# How a minibinder met a head stabilization/decoration protein

The starting design was an 80-residue minibinder that lay against its target, a head stabilization/decoration protein, using its second and third helices and the neighbouring loops.

Target sequence: MSYTDISNVYLYGNSEHKNYPVDVVDVVVTADTKIGDILNASGVLIAAADEANATFILIDERVTVDGGLAAGTHKLKVLARDCGVGESYIQVAAGADLAAAKTALEALGFKFESQLSA

Starting binder sequence: SNEVKELFKKVSPGFVSEENLRRFSQDLDLVADGVRNFKKPLTKEKIERLIIVQVFGLYNKKPSKKDVQLVYDYIMKELN

Predicted structure:
Amino acid sequence: MSYTDISNVYLYGNSEHKNYPVDVVDVVVTADTKIGDILNASGVLIAAADEANATFILIDERVTVDGGLAAGTHKLKVLARDCGVGESYIQVAAGADLAAAKTALEALGFKFESQLSA
Amino acid sequence: SNEVKELFKKVSPGFVSEENLRRFSQDLDLVADGVRNFKKPLTKEKIERLIIVQVFGLYNKKPSKKDVQLVYDYIMKELN
């Protein structure tokens, strides 16, 4: 289910409140948008040459529930700071450098974890 | 609004604060936006799941069926 998908991406917070690393921002939604998408500050999926601008990780389940939101810009929940993230369930656009995007996010307090089991 | 504050107190996702009220109001809006803007109409059951995830999911509290129903009723009233 959608909540389980979020749990694969958002593993833990760095504070007592799980809402702390979560913001609501404008995200450009397409037919391919999914939880774990790494986005720039404008809510656009990180493409090649944009990796240093990685800012958010999408965690809003409305992109995956029963056909999801229509294409367009929507206010969605994202991880924005200080949290642990499962690295197996995040992505950038085809051709972009995921490791470079992860490096940019680490400066914002993201920690990336390998998931050895469910 | 005062209706949103009273709903927050009834379903009690977290302690009463200006930040938690702001987040709660925002979460209600996100669910309503989903109902309006999903590509296909949502069933009541799927709207209830959105409420569980969007409104309660990050508070480490499992809502009762009554709590979910109160939020559902508020959202459906506001949509009409």
């Amino acid at each position: 289910m959608s909540y389980t998908d979020i749990s694969n991406v958002y593993l833990y917070g760095n504070s007592e409140h799980k809402n702390y690393p979560v913001d609501v921002v404008d995200v450009v939604v397409t037919a391919d948008t999914k939880i774990g998408d790494i986005l720039n500050a404008s809510g656009v999926l990180i493409a090649a040459a944009d990796e240093a601008n990685a800012t958010f990780i999408l965690i809003d389940e409305r992109v995956t529930v029963d056909g999801g939101l229509a294409a367009g810009t929507h206010k969605l929940k994202v991880l924005a700071r200080d949290c642990g993230v499962g690295e197996s369930y995040i992505q950038v656009a085809a051709g972009a450098d995921l490791a470079a995007a992860k490096t940019a996010l680490e400066a914002l307090g993201f920690k990336f974890e390998s998931q050895l089991s469910a | 609004s005062n209706e949103v504050k009273e709903l927050f107190k009834k379903v009690s996702p977290g302690f009463v604060s200006e930040e938690n009220l702001r987040r709660f109001s925002q979460d209600l809006d996100l669910v309503a936006d989903g109902v309006r803007n999903f590509k296909k109409p949502l069933t009541k059951e799927k709207i209830e799941r959105l409420i569980i995830v969007q409104v309660f999911g990050l508070y480490n509290k499992k809502p009762s069926k009554k709590d979910v129903q109160l939020v559902y009723d508020y959202i459906m009233k506001e949509l009409n």

Every structure here, and every gain, loss or tie in binding, was computed rather than measured.

Along binder helix 2, L30 nestled among target V24, R62, K75 and K77, while binder D27 and D33 formed salt bridges with target K77 and R62, respectively. The following binder loop laid F38 and K39 against the target loop running from V65 to A70. Helix 3 faced the target's acidic D60, E61 and D66, and just beyond it binder L58 rested on target Y10, N19 and V22.

Each new design was made by editing the current lead, meaning the best binder so far, initially the starting design.

## The target surface around V22 and V24

When Q26F was introduced, what we saw was far looser predicted binding. Binder Q26, on helix 2, had leaned against V24 on a target strand. With phenylalanine there, the complex could not be modelled reliably, so it is only an inference that the bulky ring suited this site poorly.

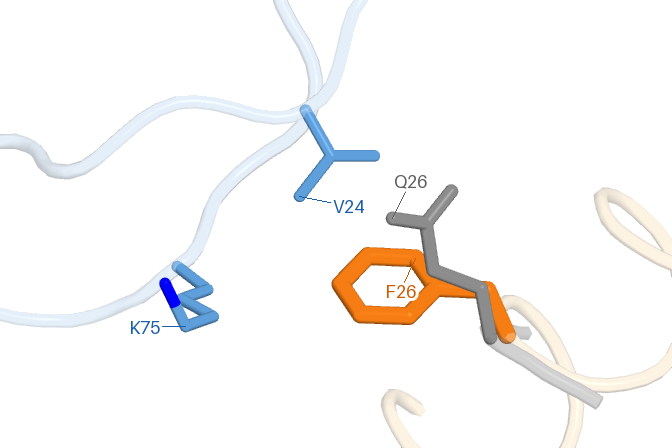
Q26F beside target V24 and K75, with the old side chain in gray, the new one in orange and target residues in blue. Throughout, dashed lines are the polar contacts of just the one model drawn; the text counts only contacts that most of the models share.

Consider L58A. Relative to the current lead, predicted affinity was sharply lowered. The binder's leucine had covered target Y10, N19 and V22, and the alanine design found no dependable placement. A lone methyl group probably left too much of that patch uncovered.

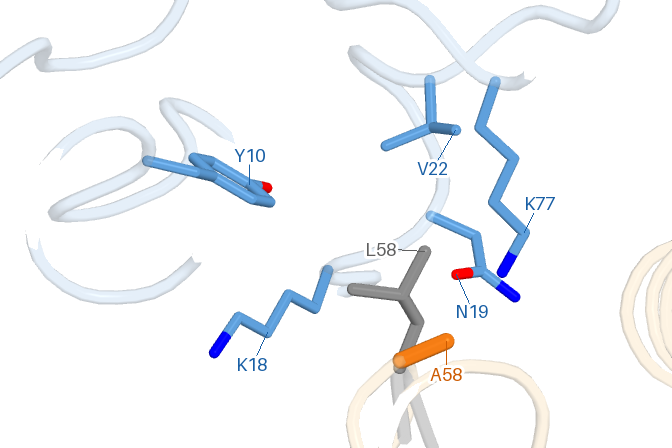
L58A with target Y10, K18, N19, V22 and K77.

## The loops at either end of helix 3

Once F38Y, K46R and N60F were made, the modelled interaction was severely undermined. Binder Y38 kept the phenylalanine's contacts and added hydrogen bonds to the backbone of target R62 and V65. Binder R46 preserved the salt bridge to target D66, and binder F60 reached target Y10 as well as K18. These contacts did not explain the loss, and no single edit could be blamed.

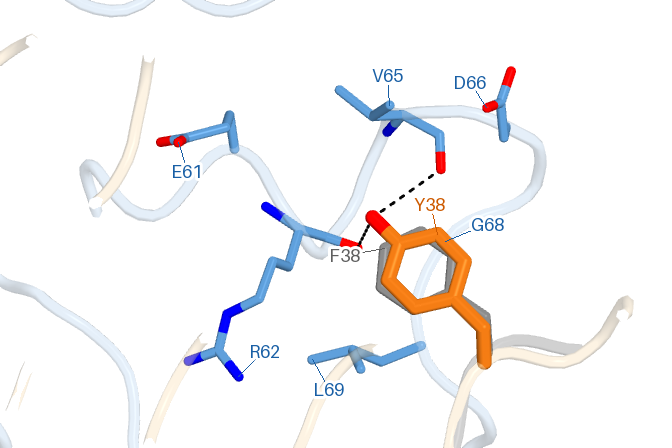
F38Y among target E61, R62, V65, D66, G68 and L69.

Predicted affinity for the F38L design went down steeply. From the binder loop, phenylalanine had touched target R62, V65, G68 and L69, whereas leucine retained only G68 and L69. Being hydrophobic was apparently insufficient without a shape that also reached target R62 and V65.

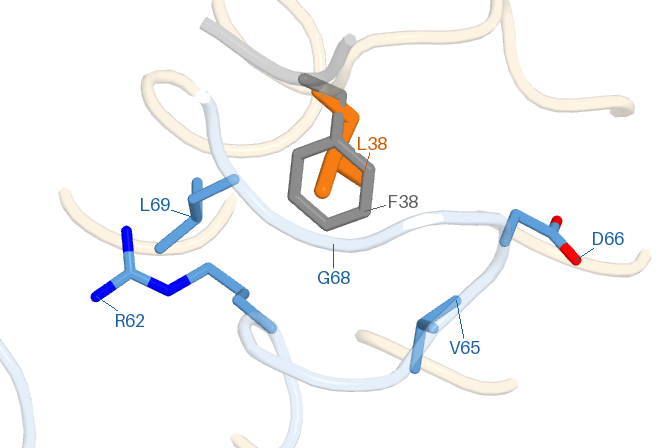
F38L facing target R62, V65, D66, G68 and L69.

When G34D, K39V and G57M went ahead, the current lead remained by far the better predicted binder. Binder G34 had grazed target R62 and L69, binder K39 had lain along target G67 to A70, and binder G57 had lacked a steady partner. No trustworthy complex emerged. Crowding where aspartate replaced the tiny glycine was one possible cause, but the edits could not be separated.

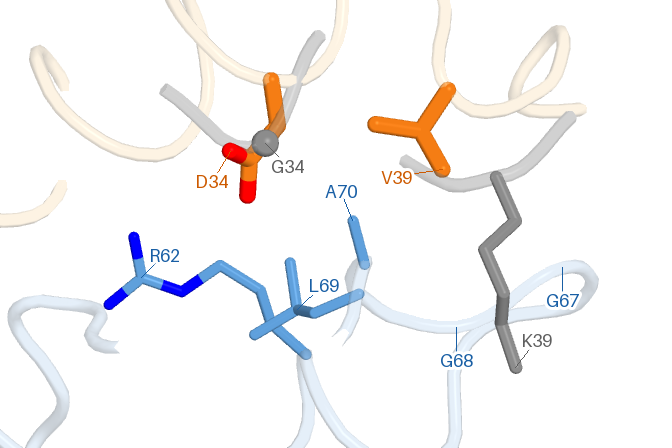
K39V and G34D near target R62, G67, G68, L69 and A70.

Relative to the current lead, G57V made a roughly equivalent binder in the prediction. At this helix 3 position, glycine had made no lasting contact, while valine touched target Y3. There seemed to be room for a small hydrophobic group but little reward, and the edit was not kept.

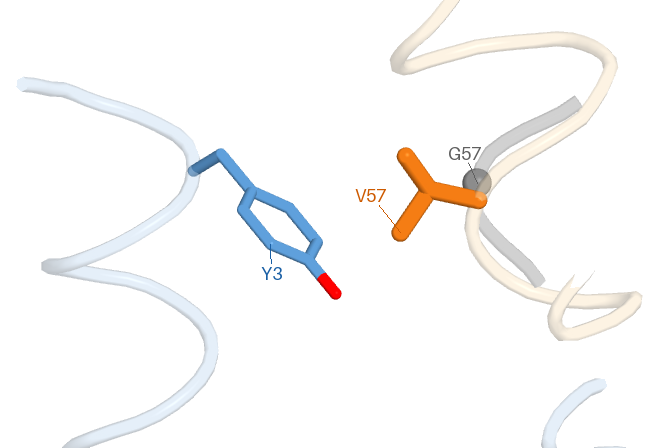
G57V next to target Y3.

## Around target R62 and the V65 to A70 loop

Introducing F15D, D33L and L42M gave much looser computed binding. Binder F15 had rested on target H17 and binder D33 had paired with target R62, while binder L42 had no regular partner. The new design could not be placed with confidence. Losing an aromatic contact or a charge pair could each have mattered.

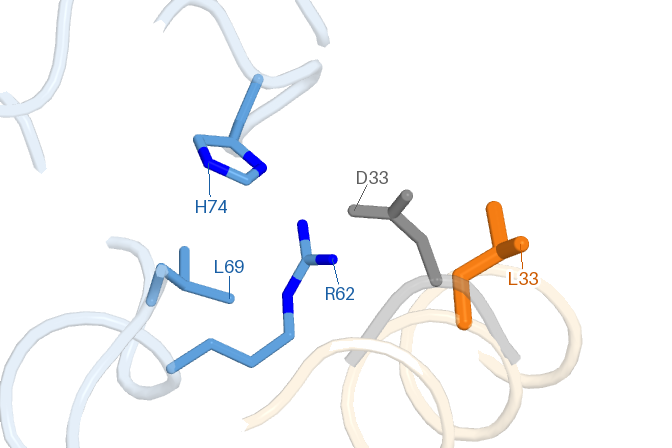
D33L with target R62, L69 and H74.

Consider K39L, which lowered predicted affinity relative to the current lead. Leucine made backbone hydrogen bonds with target G67 and G68 but lost the lysine's packing against target G68 and L69, suggesting that the longer, flexible chain followed this loop better. Distant contacts shifted too: binder R23, for example, gained target Y20 but lost its hydrogen bond to the backbone of target V22.

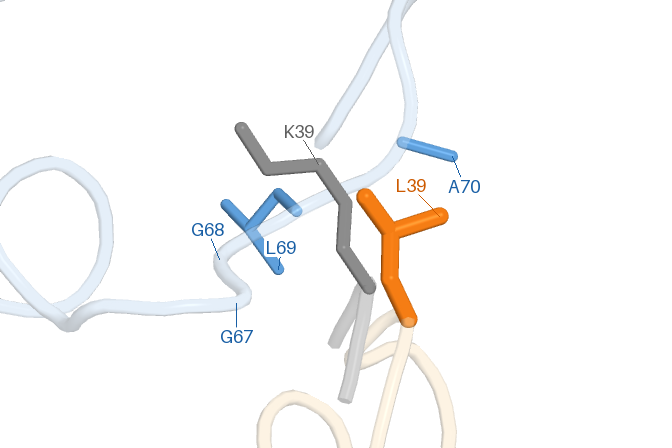
K39L along target G67, G68, L69 and A70.

Once K46Y was made, the predicted interaction was greatly weakened. On helix 3, the lysine had formed a salt bridge with target D66, whereas the uncharged tyrosine lay against target V65. Hydrogen bonds from binder N37 to target A70 and from binder K39 to target G67 also vanished. The charge pair may therefore have helped keep the facing loops aligned.

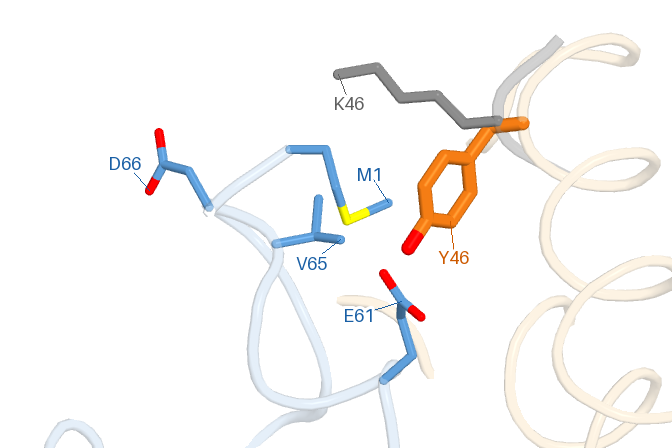
K46Y near target M1, E61, V65 and D66.

## The target surface from Y10 to V24

Predicted affinity for the design combining Q26E, L58F and N60D went up, and it became the current lead. Binder E26 still leaned on target V24, while binder D60 only brushed target K18, against which the asparagine had packed. Binder F58 kept the leucine's partners, extended to target I59 and K77, and made a backbone hydrogen bond to target N19.

Elsewhere, binder D33 and Q54 gained hydrogen bonds to target H74 and E61, respectively, although binder F15 left target H17 and binder R23 came near the like-charged target R81. Fuller coverage by the larger ring was a plausible source of the gain, but none of these edits was tested alone. All three were carried forward.

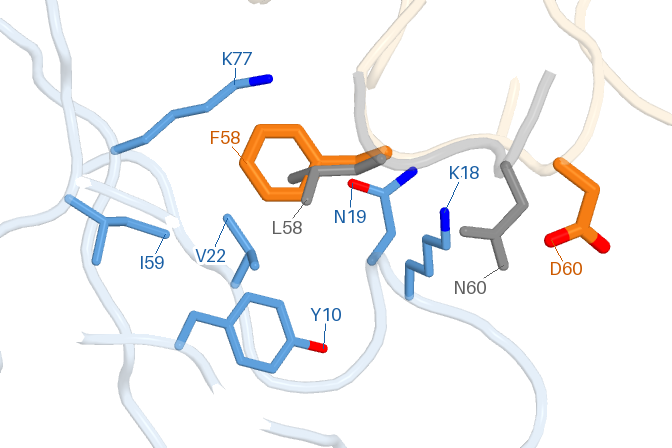
L58F and N60D with target Y10, K18, N19, V22, I59 and K77.

## Helix 2 and the loop that follows it

When F38S went ahead, the current lead was predicted to be much the better binder. Phenylalanine had filled the space between target R62, V65, G68 and L69, while serine merely skimmed the target loop. The new hydrogen bonds to target H74 and E61 were lost as well. A small polar side chain probably left this site underfilled.

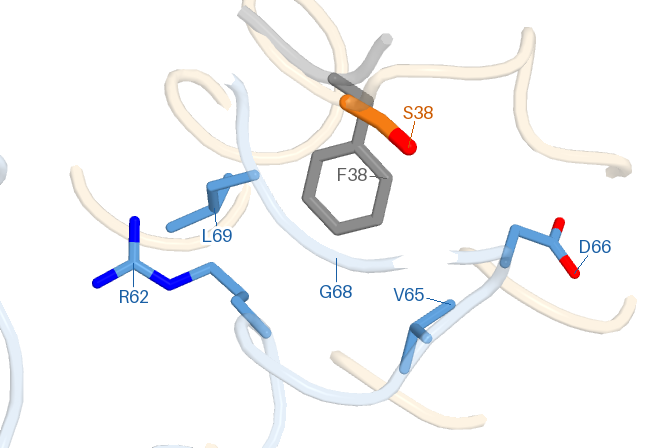
F38S facing target R62, V65, D66, G68 and L69.

Relative to the current lead, K40D made a poorer predicted binder. Neither residue touched the target consistently from this loop position, so direct contacts offered no explanation. Binder D60 gained a salt bridge to target K18, but binder D33 lost its bond to target H74. Reversing the charge near the acidic target D66 may have introduced repulsion, which needs no contact.

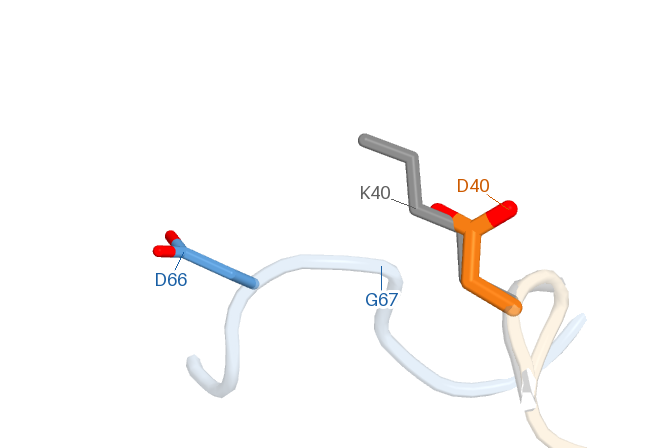
K40D near target D66 and G67.

With R23N, I52S and G57E introduced, we saw looser predicted binding. Binder R23 had hydrogen-bonded to the backbone of target N19 and V22, but the shorter asparagine scarcely reached N19. Binder position 52 stayed off the interface, while binder E57 gained a salt bridge and a backbone hydrogen bond with target K18. Losing the arginine's bonds, or unsettling helix 3 with serine, may have outweighed those additions.

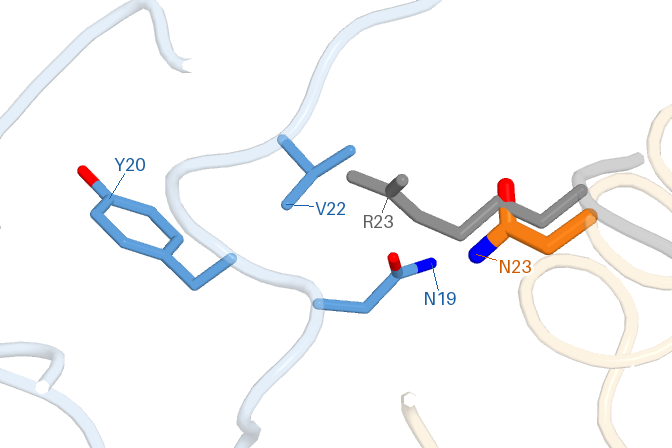
R23N beside target N19, Y20 and V22.

Consider D33Q. Against the current lead, computed affinity was greatly lowered. The binder's aspartate had combined a salt bridge to target R62 with a hydrogen bond to target H74. Glutamine gave up both and bonded to the backbone of target K75, which suggested that a longer, neutral side chain could not stand in for the short, charged one.

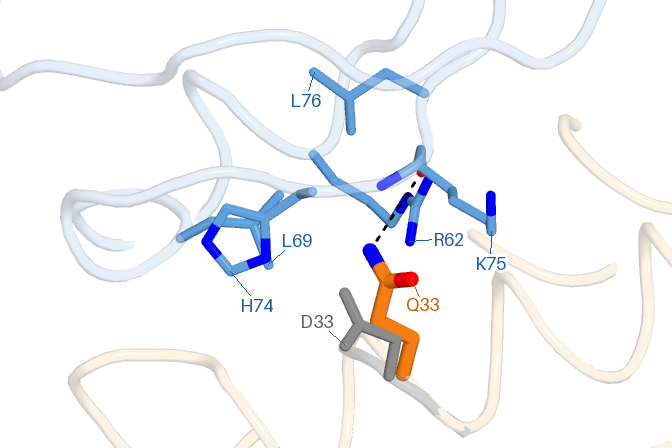
D33Q among target R62, L69, H74, K75 and L76.

Once G34E was made, the modelled interaction was badly undermined. The helix 2 glycine had sat just within reach of target R62 and L69, and with glutamate no convincing bound arrangement appeared. An acid beside an arginine can look attractive, but there was probably too little room for it, a reading consistent with the earlier design containing G34D.

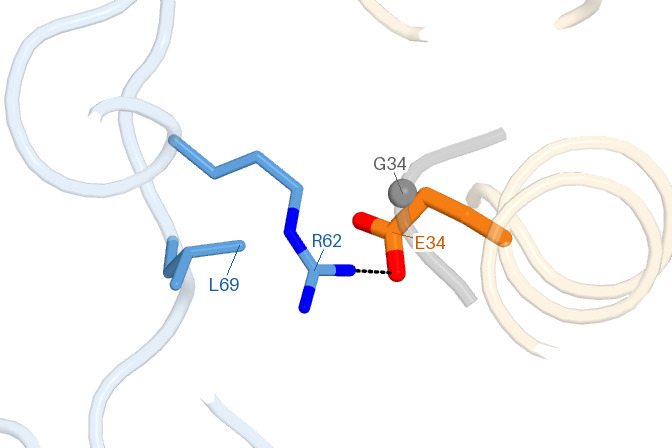
G34E next to target R62 and L69.

Predicted affinity for the F38I design went up, making it the current lead. Isoleucine held the phenylalanine's contacts with target R62, V65, G68 and L69 and added target D66, against which binder K40 and L42 now also settled.

Leucine, which has the same atoms, had lost target R62 and V65, though in the starting background. Isoleucine branches closer to the backbone, and that shape may have let the two loops fit more snugly. An aromatic ring was evidently not required.

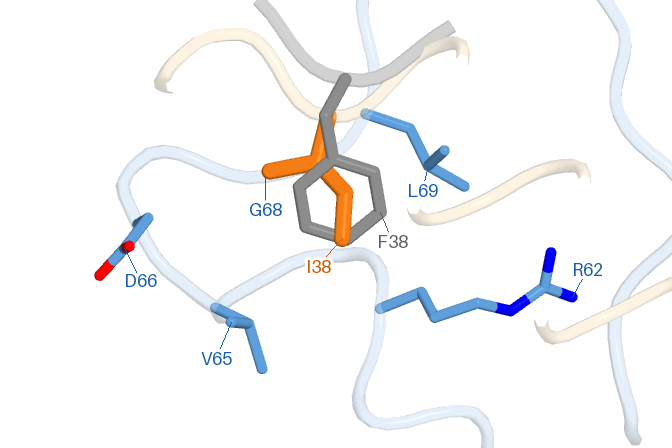
F38I facing target R62, V65, D66, G68 and L69.

## Where the binder met the target's strands

When E26D, D33T and F58L went ahead, the current lead stayed far ahead in predicted binding. Binder E26 had touched target V24, binder D33 had held target R62 and H74, and binder F58 had spread across target Y10, K18, N19, V22, I59 and K77. The edited complex was too uncertain to interpret. Removing the charge at binder position 33 echoed D33Q, but shrinking the other side chains could also have contributed.

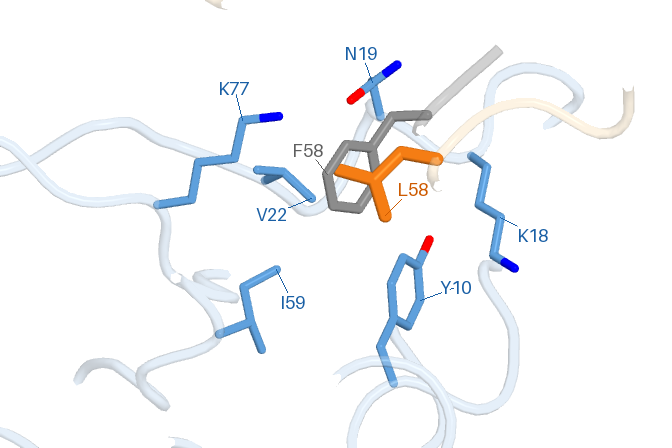
F58L with target Y10, K18, N19, V22, I59 and K77.

Relative to the current lead, R23I was predicted to make a poorer binder. Isoleucine still touched target N19, but its hydrocarbon side chain could not replace the arginine's hydrogen bonds to the backbone of target N19 and V22. Binder D33 and N37 also lost contact with target H74, and binder Q54 lost its hydrogen bond to target E61. The arginine may thus have helped seat the whole of helix 2.

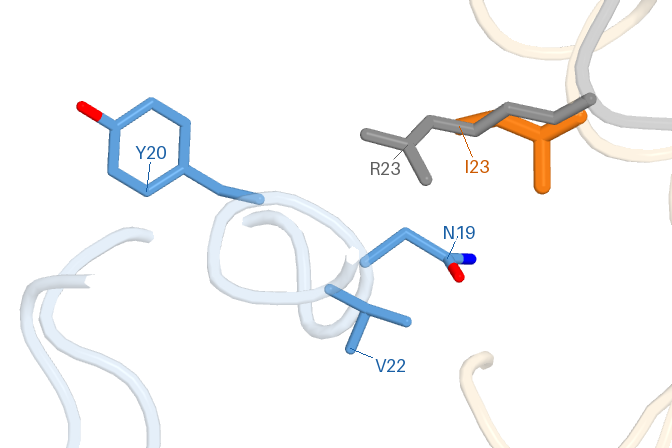
R23I beside target N19, Y20 and V22.

## The interface as a whole

The best design overall carried Q26E, F38I, L58F and N60D. It was predicted to bind better than the starting design, and its interface was modelled with confidence.

Final binder sequence: SNEVKELFKKVSPGFVSEENLRRFSEDLDLVADGVRNIKKPLTKEKIERLIIVQVFGFYDKKPSKKDVQLVYDYIMKELN

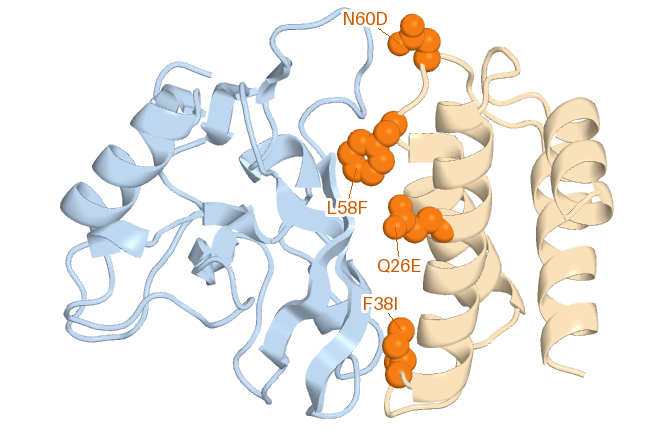
The whole final complex, with the target in pale blue, the binder in pale orange and side chains that differ from the start as orange spheres.

The predictions favored well-fitted hydrophobic side chains at binder positions 38 and 58. Position 38 did best with isoleucine, which reached target R62 and V65 along with the adjoining loop. Position 58 needed bulk over target Y10, N19 and V22, with phenylalanine favored in the company of binder E26 and D60.

Among the binder's polar residues, the predictions favored R23 for bonding to the target backbone, D33 for target R62 and H74, K39 along the target loop, and K46 opposite target D66. Binder D27, L30, N37 and Q54 also carried the interface, but were never edited, so their preferences remained untested.

The predictions argued against serine or leucine at binder position 38, alanine at 58, phenylalanine at 26, an acid at 40 or in place of glycine 34, and removing the charge at 23, 33, 39 or 46. Extra contacts alone did not reliably help, and the favored designs extended their packing while keeping these polar anchors in place.